Biochemist: The target is a DUF7659 family protein from Thiothrix, possibly just one domain of it: MKSRTEYHESGITAILDKYGAFFAFSQGQYNRNAKTGVEYTSFGSGLLVPKPHAEAVAAELVENSTNAVKQDINENGITAIIKRELSNHEYGYTRDIADTLSVLEPYGVTAQQVQAIADSMDWSDY

The starting binder is a nanobody: QVQLQESGGGLVQAGGSLRLSCAASGSDSSLGVPGWYRQAPGKQREFVAISIFGLLIYAGSVKGRFTISRDNAKNTVYLQMNSLEPEDTAVYYCNVNKAGTPYWGQGTQVTVSA

The two are predicted to dock like this:
Amino acid sequence: MKSRTEYHESGITAILDKYGAFFAFSQGQYNRNAKTGVEYTSFGSGLLVPKPHAEAVAAELVENSTNAVKQDINENGITAIIKRELSNHEYGYTRDIADTLSVLEPYGVTAQQVQAIADSMDWSDY
Amino acid sequence: QVQLQESGGGLVQAGGSLRLSCAASGSDSSLGVPGWYRQAPGKQREFVAISIFGLLIYAGSVKGRFTISRDNAKNTVYLQMNSLEPEDTAVYYCNVNKAGTPYWGQGTQVTVSA
């Protein structure tokens, strides 16, 4: 079963490369990636986007998410996806669905669905 | 299926504020990936704000003046619009992308007078 990141990451990377956008979490990373004469705006979480392309990048990120989510659901089904994210976000240890809910916002799941599936799984090794 | 209903539009003087609401209802009323768009008379619909992957992304013309937020308990997304200008006059549309499908509201009119 492919990870959630595998459905999303290549499209995100292609969009950022296409528009000259990049992640920077330090001045050094910014200086290595920023092009002379280009003004950048922050999309948050370290994502910097050339100002003239901000609208295009935003639109393509939404489209990429929409397509990746559709592909993931079509290939795996929502129940298997919820189980994957519960395991990947250590529900067996934390007994907390918050991280799973956060990453699954684009998938249209509810807290009730996620908790019901968590309750159905065997967590006895934790 | 989700139905979206915008509210909070109206007439306001330049420099004023409005708060738009978009309430989701239906058999699956979760918000997914919400956003706001607008369409002025004679123009194409344009991006205003999106909440995606924990990011809050704004069109350059509204950044610093508008704030998108969400209340998952009420299945409602908001657009707080401050320092309104006549150029902000448009029909504002709520959008939700979830489970691979976009959904749109019917829109709410915002009119900013000089």
């Amino acid at each position: 079963m492919k990870s959630r990141t595998e459905y999303h990451e290549s499209g995100i990377t292609a969009i950022l490369d296409k528009y000259g956008a990049f992640f920077a979490f330090s001045q050094g990373q910014y200086n290595r990636n920023a092009k002379t004469g280009v003004e950048y705006t922050s999309f948050g979480s370290g994502l910097l986007v050339p100002k003239p392309h901000a609208e295009a990048v935003a639109a393509e990120l939404v489209e990429n998410s929409t397509n990746a989510v559709k592909q993931d659901i079509n290939e795996n089904g929502i129940t298997a996806i919820i189980k994957r994210e519960l395991s990947n976000h250590e529900y067996g240890y934390t007994r907390d669905i918050a991280d799973t809910l956060s990453v699954l916002e684009p998938y249209g799941v509810t807290a009730q669905q996620v908790q019901a599936i968590a309750d159905s799984m065997d967590w006895s090794d934790y | 299926q989700v139905q979206l209903q915008e509210s909070g539009g109206g007439l306001v003087q330049a420099g004023g504020s409005l708060r738009l609401s978009c309430a989701a209802s239906g058999s699956d009323s979760s918000l997914g990936v919400p956003g706001w768009y607008r369409q002025a008379p004679g123009k194409q619909r344009e991006f205003v704000a999106i909440s995606i992957f924990g990011l809050l992304i704004y069109a350059g013309s509204v950044k610093g003046r508008f704030t998108i937020s969400r209340d998952n308990a009420k299945n409602t997304v908001y657009l707080q619009m401050n320092s309104l200008e006549p150029e902000d006059t448009a029909v504002y549309y709520c959008n939700v992308n979830k489970a691979g499908t976009p959904y749109w509201g019917q829109g709410t009119q915002v009119t900013v007078s000089a």

Where does it sit?

Structural biologist: Numbering each chain sequentially, CDR2 and nearby framework cover the target's helical residues Ala58, Val62 and Ser65 and the stretch from Thr41 to Ser45. CDR1 and CDR3 meet target Pro106 and Gly108, while framework Arg70 forms a salt bridge with target Glu105. The structures and changes in binding here are all computed, not measured. Each round is compared with the baseline, the best design so far.

Biochemist: I need a binder at least as good as the baseline. Does F53N, in CDR2, clear that bar?

Structural biologist: No, it is predicted to fall short. Phe53 rests against target Ser65, whereas the smaller, polar asparagine only grazes Ser102, Val103 and Pro106. Contacts shift elsewhere too, and binder Lys63 loses its hydrogen bond to target Thr41. The ring probably supplies packing that an amide cannot.

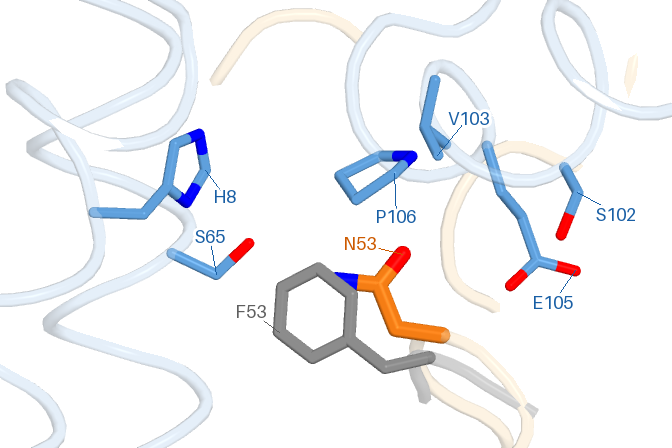
F53N near target Ser65 and Pro106, with the old side chain gray, the new one orange and target residues blue. These views use one predicted model apiece and draw its polar contacts as dashes; the text follows the consensus of the predictions, so the two can differ.

Biochemist: What is your best estimate for G100N, in CDR3: does it strengthen, weaken or preserve binding?

Structural biologist: It weakens it greatly, by this estimate. Gly100 lies lightly against target Thr66, Val69 and Lys70. The variant has no reliable pose, so its contacts offer no explanation. The loop may need glycine's small size or its backbone freedom.

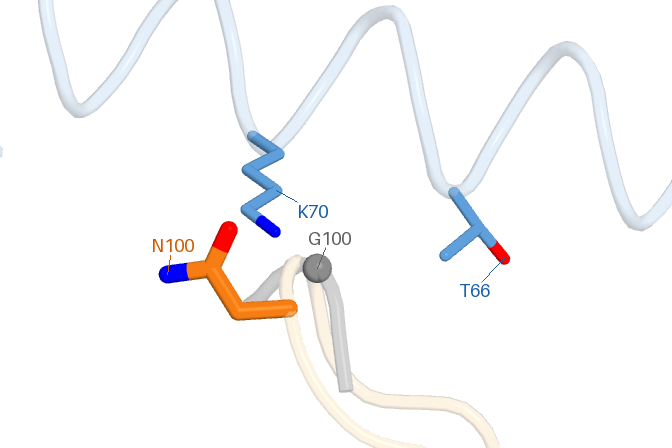
G100N laid onto the earlier design's pose, beside target Thr66 and Lys70.

Biochemist: Is T101E, next along CDR3, a tighter or a looser binder than the baseline?

Structural biologist: Tighter, in the prediction. Threonine only brushes target Thr66, but glutamate is longer and negatively charged, and it forms a salt bridge with target Lys70. That pairing is the likely source of the gain, and T101E enters the baseline.

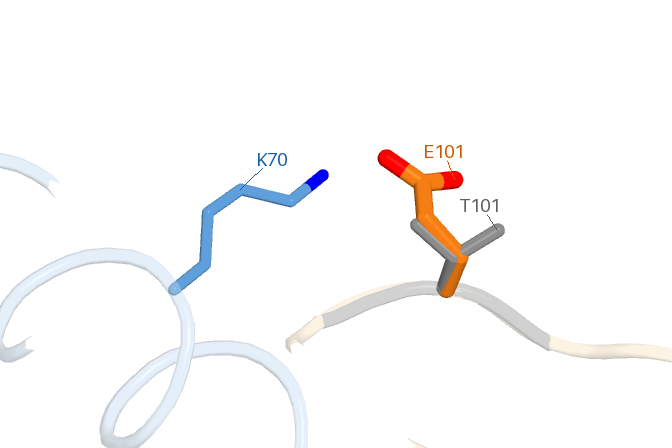
T101E beside target Lys70.

Biochemist: What happens to binding with N97A, also in CDR3?

Structural biologist: It is expected to go down. Asn97 hydrogen-bonds to target Thr66, and alanine's methyl group can neither make that bond nor offer much contact instead. In this version of the loop, the loss seems to go uncompensated, so Asn97 stays.

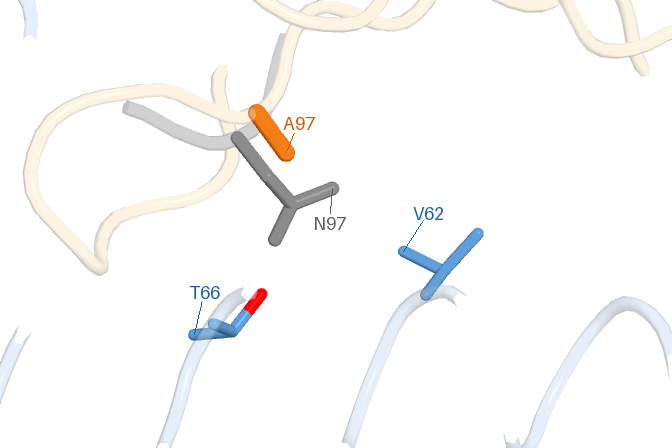
N97A near target Val62 and Thr66.

Biochemist: Does I52L+I57V, both in CDR2, at least match the baseline?

Structural biologist: No, the prediction puts it below. Leu52 packs against target Leu61 and Val62 as isoleucine does, and Val57 still meets target Phe43, but binder Phe53 loses a contact it has with target Ile12 in the baseline. Altered branching or a shorter side chain may disturb the fit, though I can't say which mutation is responsible.

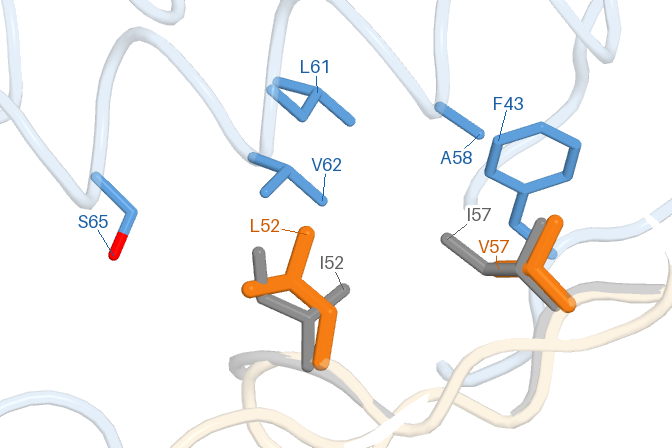
I52L+I57V near target Phe43, Leu61 and Val62.

Biochemist: Would you estimate that L55M+P102R, in CDR2 and CDR3, strengthens, weakens or preserves binding?

Structural biologist: Strengthens, by this estimate, and both are carried forward. Leu55 packs on target Gly44, while the longer, flexible methionine spreads over Phe43, Gly44, Ser45 and Leu47, although binder Ile52 slips off target Leu61. Neither proline nor arginine at 102 holds a steady contact. Methionine's wider coverage is a plausible explanation, but removing a proline could also change CDR3, so the credit stays with the pair.

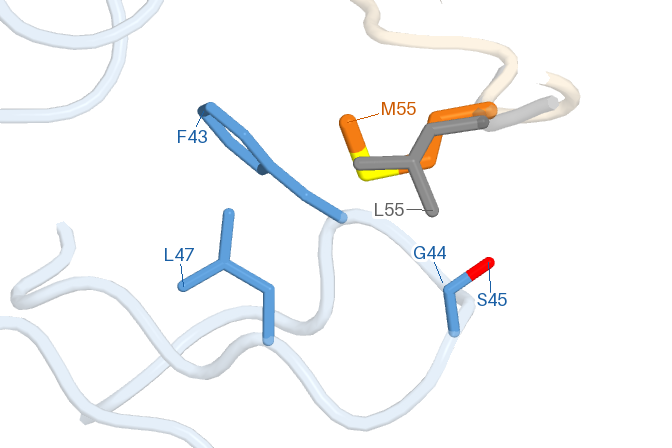
L55M beside target Phe43, Gly44, Ser45 and Leu47.

Biochemist: Tighter or looser with G32F+N97F, in CDR1 and CDR3?

Structural biologist: Far looser, as modelled. In the baseline, Gly32 just touches target Glu105 and Asn97 bonds to target Thr66. With two bulky rings in their place, no dependable pose emerges. Crowding is a reasonable guess, but it can't be pinned on either position.

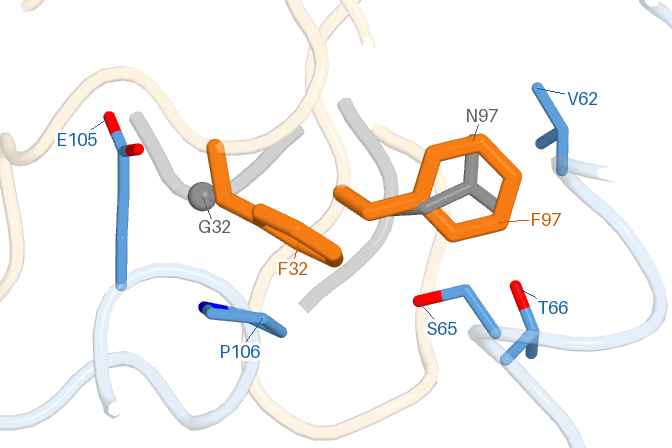
G32F+N97F near target Thr66, Glu105 and Pro106.

Biochemist: What does K98I+A99E, within CDR3, do to binding?

Structural biologist: It likely lowers it, according to the prediction. Ile98 lies against target Gly108 as lysine does. Glu99 keeps alanine's backbone hydrogen bond to target Pro106 and adds packing on Ile73, and binder Ile52 regains target Leu61. Those contacts don't explain a decline. One possibility is the cost of placing a carboxylate against hydrophobic Ile73.

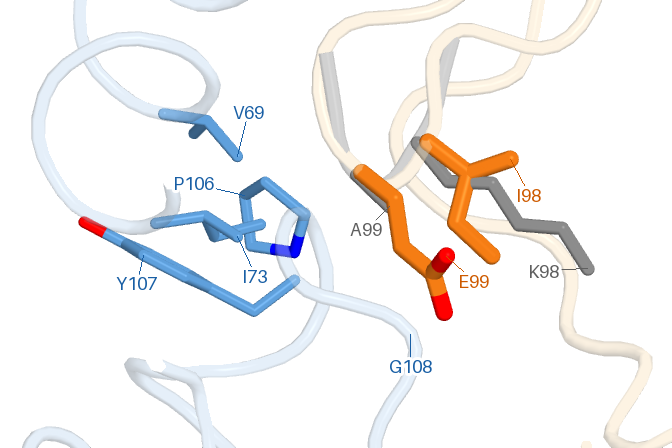
K98I+A99E near target Ile73, Pro106 and Gly108.

Biochemist: Does A99F clear the bar set by the baseline?

Structural biologist: No, its computed binding falls short. Phenylalanine packs against target Tyr107 and Gly108, but the backbone hydrogen bond from Ala99 to target Pro106 disappears. Accommodating the ring probably displaces the main chain, and the new packing does not seem to repay that.

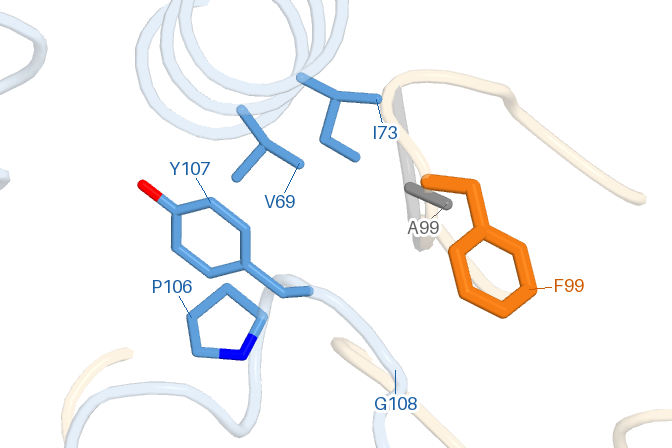
A99F near target Pro106, Tyr107 and Gly108.

Biochemist: What is your estimate for N97A+K98I together: stronger, weaker or preserved binding?

Structural biologist: Stronger, by this estimate, so both join the baseline. Ala97 gives up the hydrogen bond to target Thr66 and only skims Thr66 and Pro106. Ile98 trades lysine's packing on Gly108 for light contact from Pro106 to Gly108. Elsewhere, binder Ser30 gains a hydrogen bond to the backbone of target Glu105, and Ile52 recovers target Leu61.

The nanobody may settle differently as a whole. N97A loses on its own in an earlier baseline, and K98I loses alongside A99E, so their value appears to depend on context.

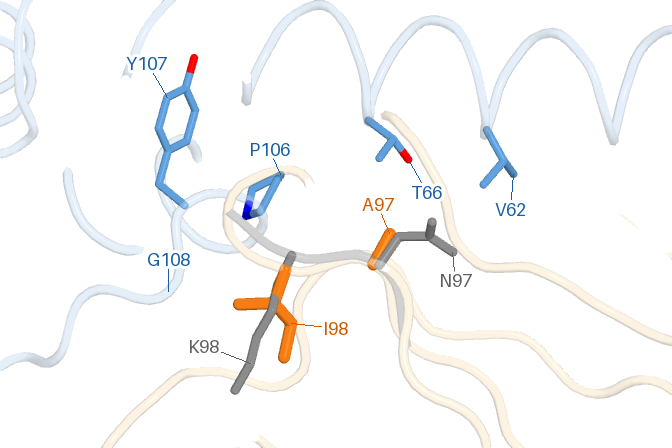
N97A+K98I near target Thr66, Pro106, Tyr107 and Gly108.

Biochemist: Is F53L+G100W, in CDR2 and CDR3, tighter or looser than this baseline?

Structural biologist: Much looser, in the prediction. Leucine keeps no steady contact where Phe53 packs on target Ile12 and Ser65. Trp100 presses on target Lys70 and Ile73, beyond glycine's light touch, and the salt bridge from binder Glu101 to Lys70 is lost. An unfavorable closeness between binder Glu46 and target Glu55 also goes, evidently without rescuing the design. Either mutation could contribute.

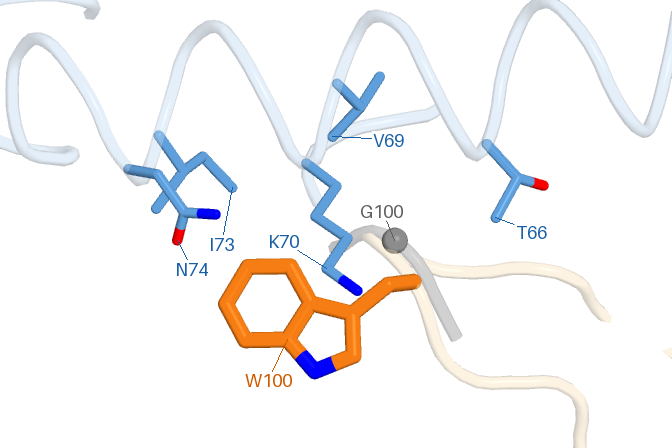
G100W near target Lys70 and Ile73.

Biochemist: What happens to binding with V33T+G100L, in CDR1 and CDR3?

Structural biologist: It is predicted to drop sharply. Val33 packs against target Pro106, while threonine, similar in shape but more polar, hardly reaches it. Leu100 leans on target Lys70, and again Glu101 loses its salt bridge. The effects aren't separated, but a side chain at 100 seems to obstruct that pairing.

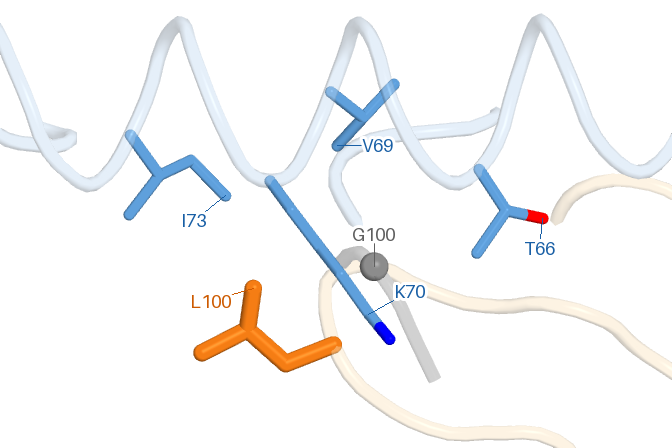
G100L near target Val69 and Lys70.

Biochemist: Is F53Y at least as good as the baseline?

Structural biologist: Yes, and it is predicted to surpass it. Tyrosine retains phenylalanine's packing on target Ile12 and Ser65, adds packing on His8, and hydrogen-bonds to His8, Asn64 and the backbone of Ser65. Binder Lys63 loses its bond to target Thr41, apparently an affordable price. A ring tipped with a hydroxyl seems to suit this partly polar patch, whereas asparagine offers polarity without the ring. Tyr53 is kept.

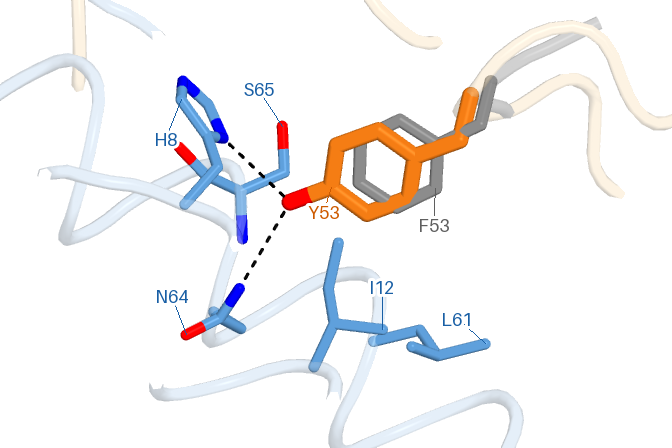
F53Y among target His8, Ile12, Asn64 and Ser65.

Biochemist: Would I50W, in CDR2, strengthen, weaken or preserve binding?

Structural biologist: Weaken it, by this estimate. Tryptophan packs on target Val62 just as isoleucine does, finding no new partner for its bulk. Binder Lys63 regains target Thr41, but framework Phe47 loses a backbone hydrogen bond to target Glu55. The large ring may nudge the neighboring framework out of position.

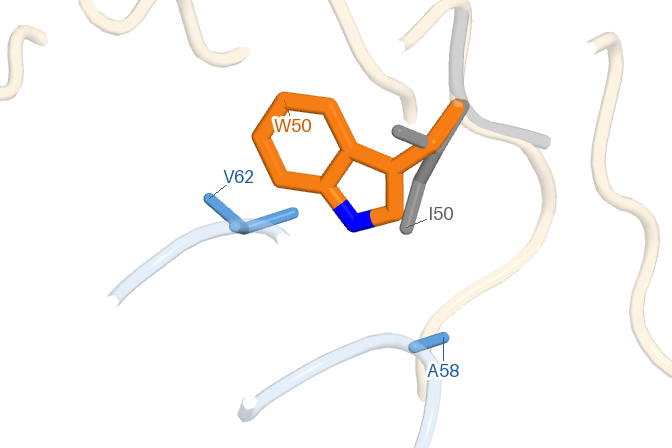
I50W near target Ala58 and Val62.

Biochemist: Does G100K+R102T, both in CDR3, bind more tightly or more loosely?

Structural biologist: Far more loosely, as computed. Lys100 packs on target Lys70 and Ile73 and hydrogen-bonds to Asn74, but it brings positive charge beside Lys70, and the Glu101 salt bridge breaks. Thr102 loses the faint contact that arginine now makes with target Val62 and Thr66. Every variant replacing Gly100 fares much worse, though only G100N isolates the position. That round precedes Glu101, so the broken bridge is unlikely to be the whole explanation.

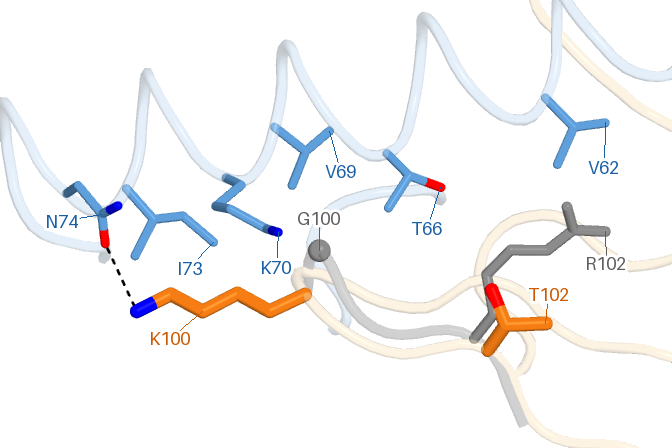
G100K+R102T near target Thr66, Lys70, Ile73 and Asn74.

Biochemist: And what happens to binding with A99G?

Structural biologist: It likely stays put, going by the prediction. Glycine preserves the backbone hydrogen bond to target Pro106, which suggests that alanine's methyl group adds little. With no clear gain, the baseline keeps Ala99.

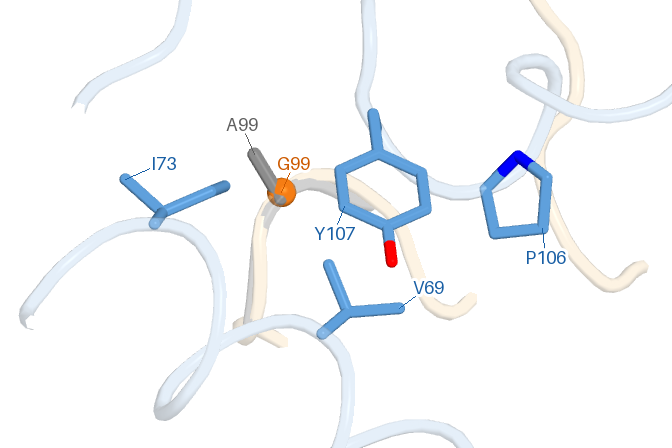
A99G near target Pro106 and Tyr107.

Biochemist: Which design comes out best overall?

Structural biologist: The one carrying F53Y+L55M+N97A+K98I+T101E+P102R. It is predicted to bind far better than the starting nanobody, with a confidently modelled interface: QVQLQESGGGLVQAGGSLRLSCAASGSDSSLGVPGWYRQAPGKQREFVAISIYGMLIYAGSVKGRFTISRDNAKNTVYLQMNSLEPEDTAVYYCNVAIAGERYWGQGTQVTVSA

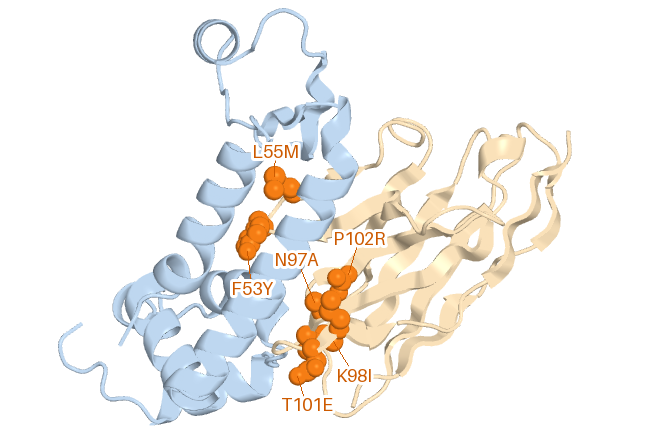
The final complex, with the target pale blue, the binder pale orange and side chains that differ from the start as orange spheres.

Biochemist: So what does this target want from a binder?

Structural biologist: The predictions favor a hydrophobic CDR2 face with well-placed polar groups around it. Binder Ile50 and Ile52 cover the helix around target Val62, while Met55 and Ile57 cover the Phe43 to Leu47 stretch. Position 53 does best with tyrosine, which both packs and hydrogen-bonds near target His8, Asn64 and Ser65. Binder Glu101 pairs with target Lys70, and binder Arg70 with target Glu105. Around target Pro106, the favored arrangement is Val33 for packing and a small residue at 99 whose backbone can hydrogen-bond. Ala97 and Ile98 are favored as a pair, as are Met55 and Arg102.

The predictions argue against replacing Gly100, losing the ring at 53, or adding bulky aromatics at 50, at 99, or at 32 and 97 together. Extra local contact is generally a poor trade here when it costs an existing salt bridge or backbone hydrogen bond.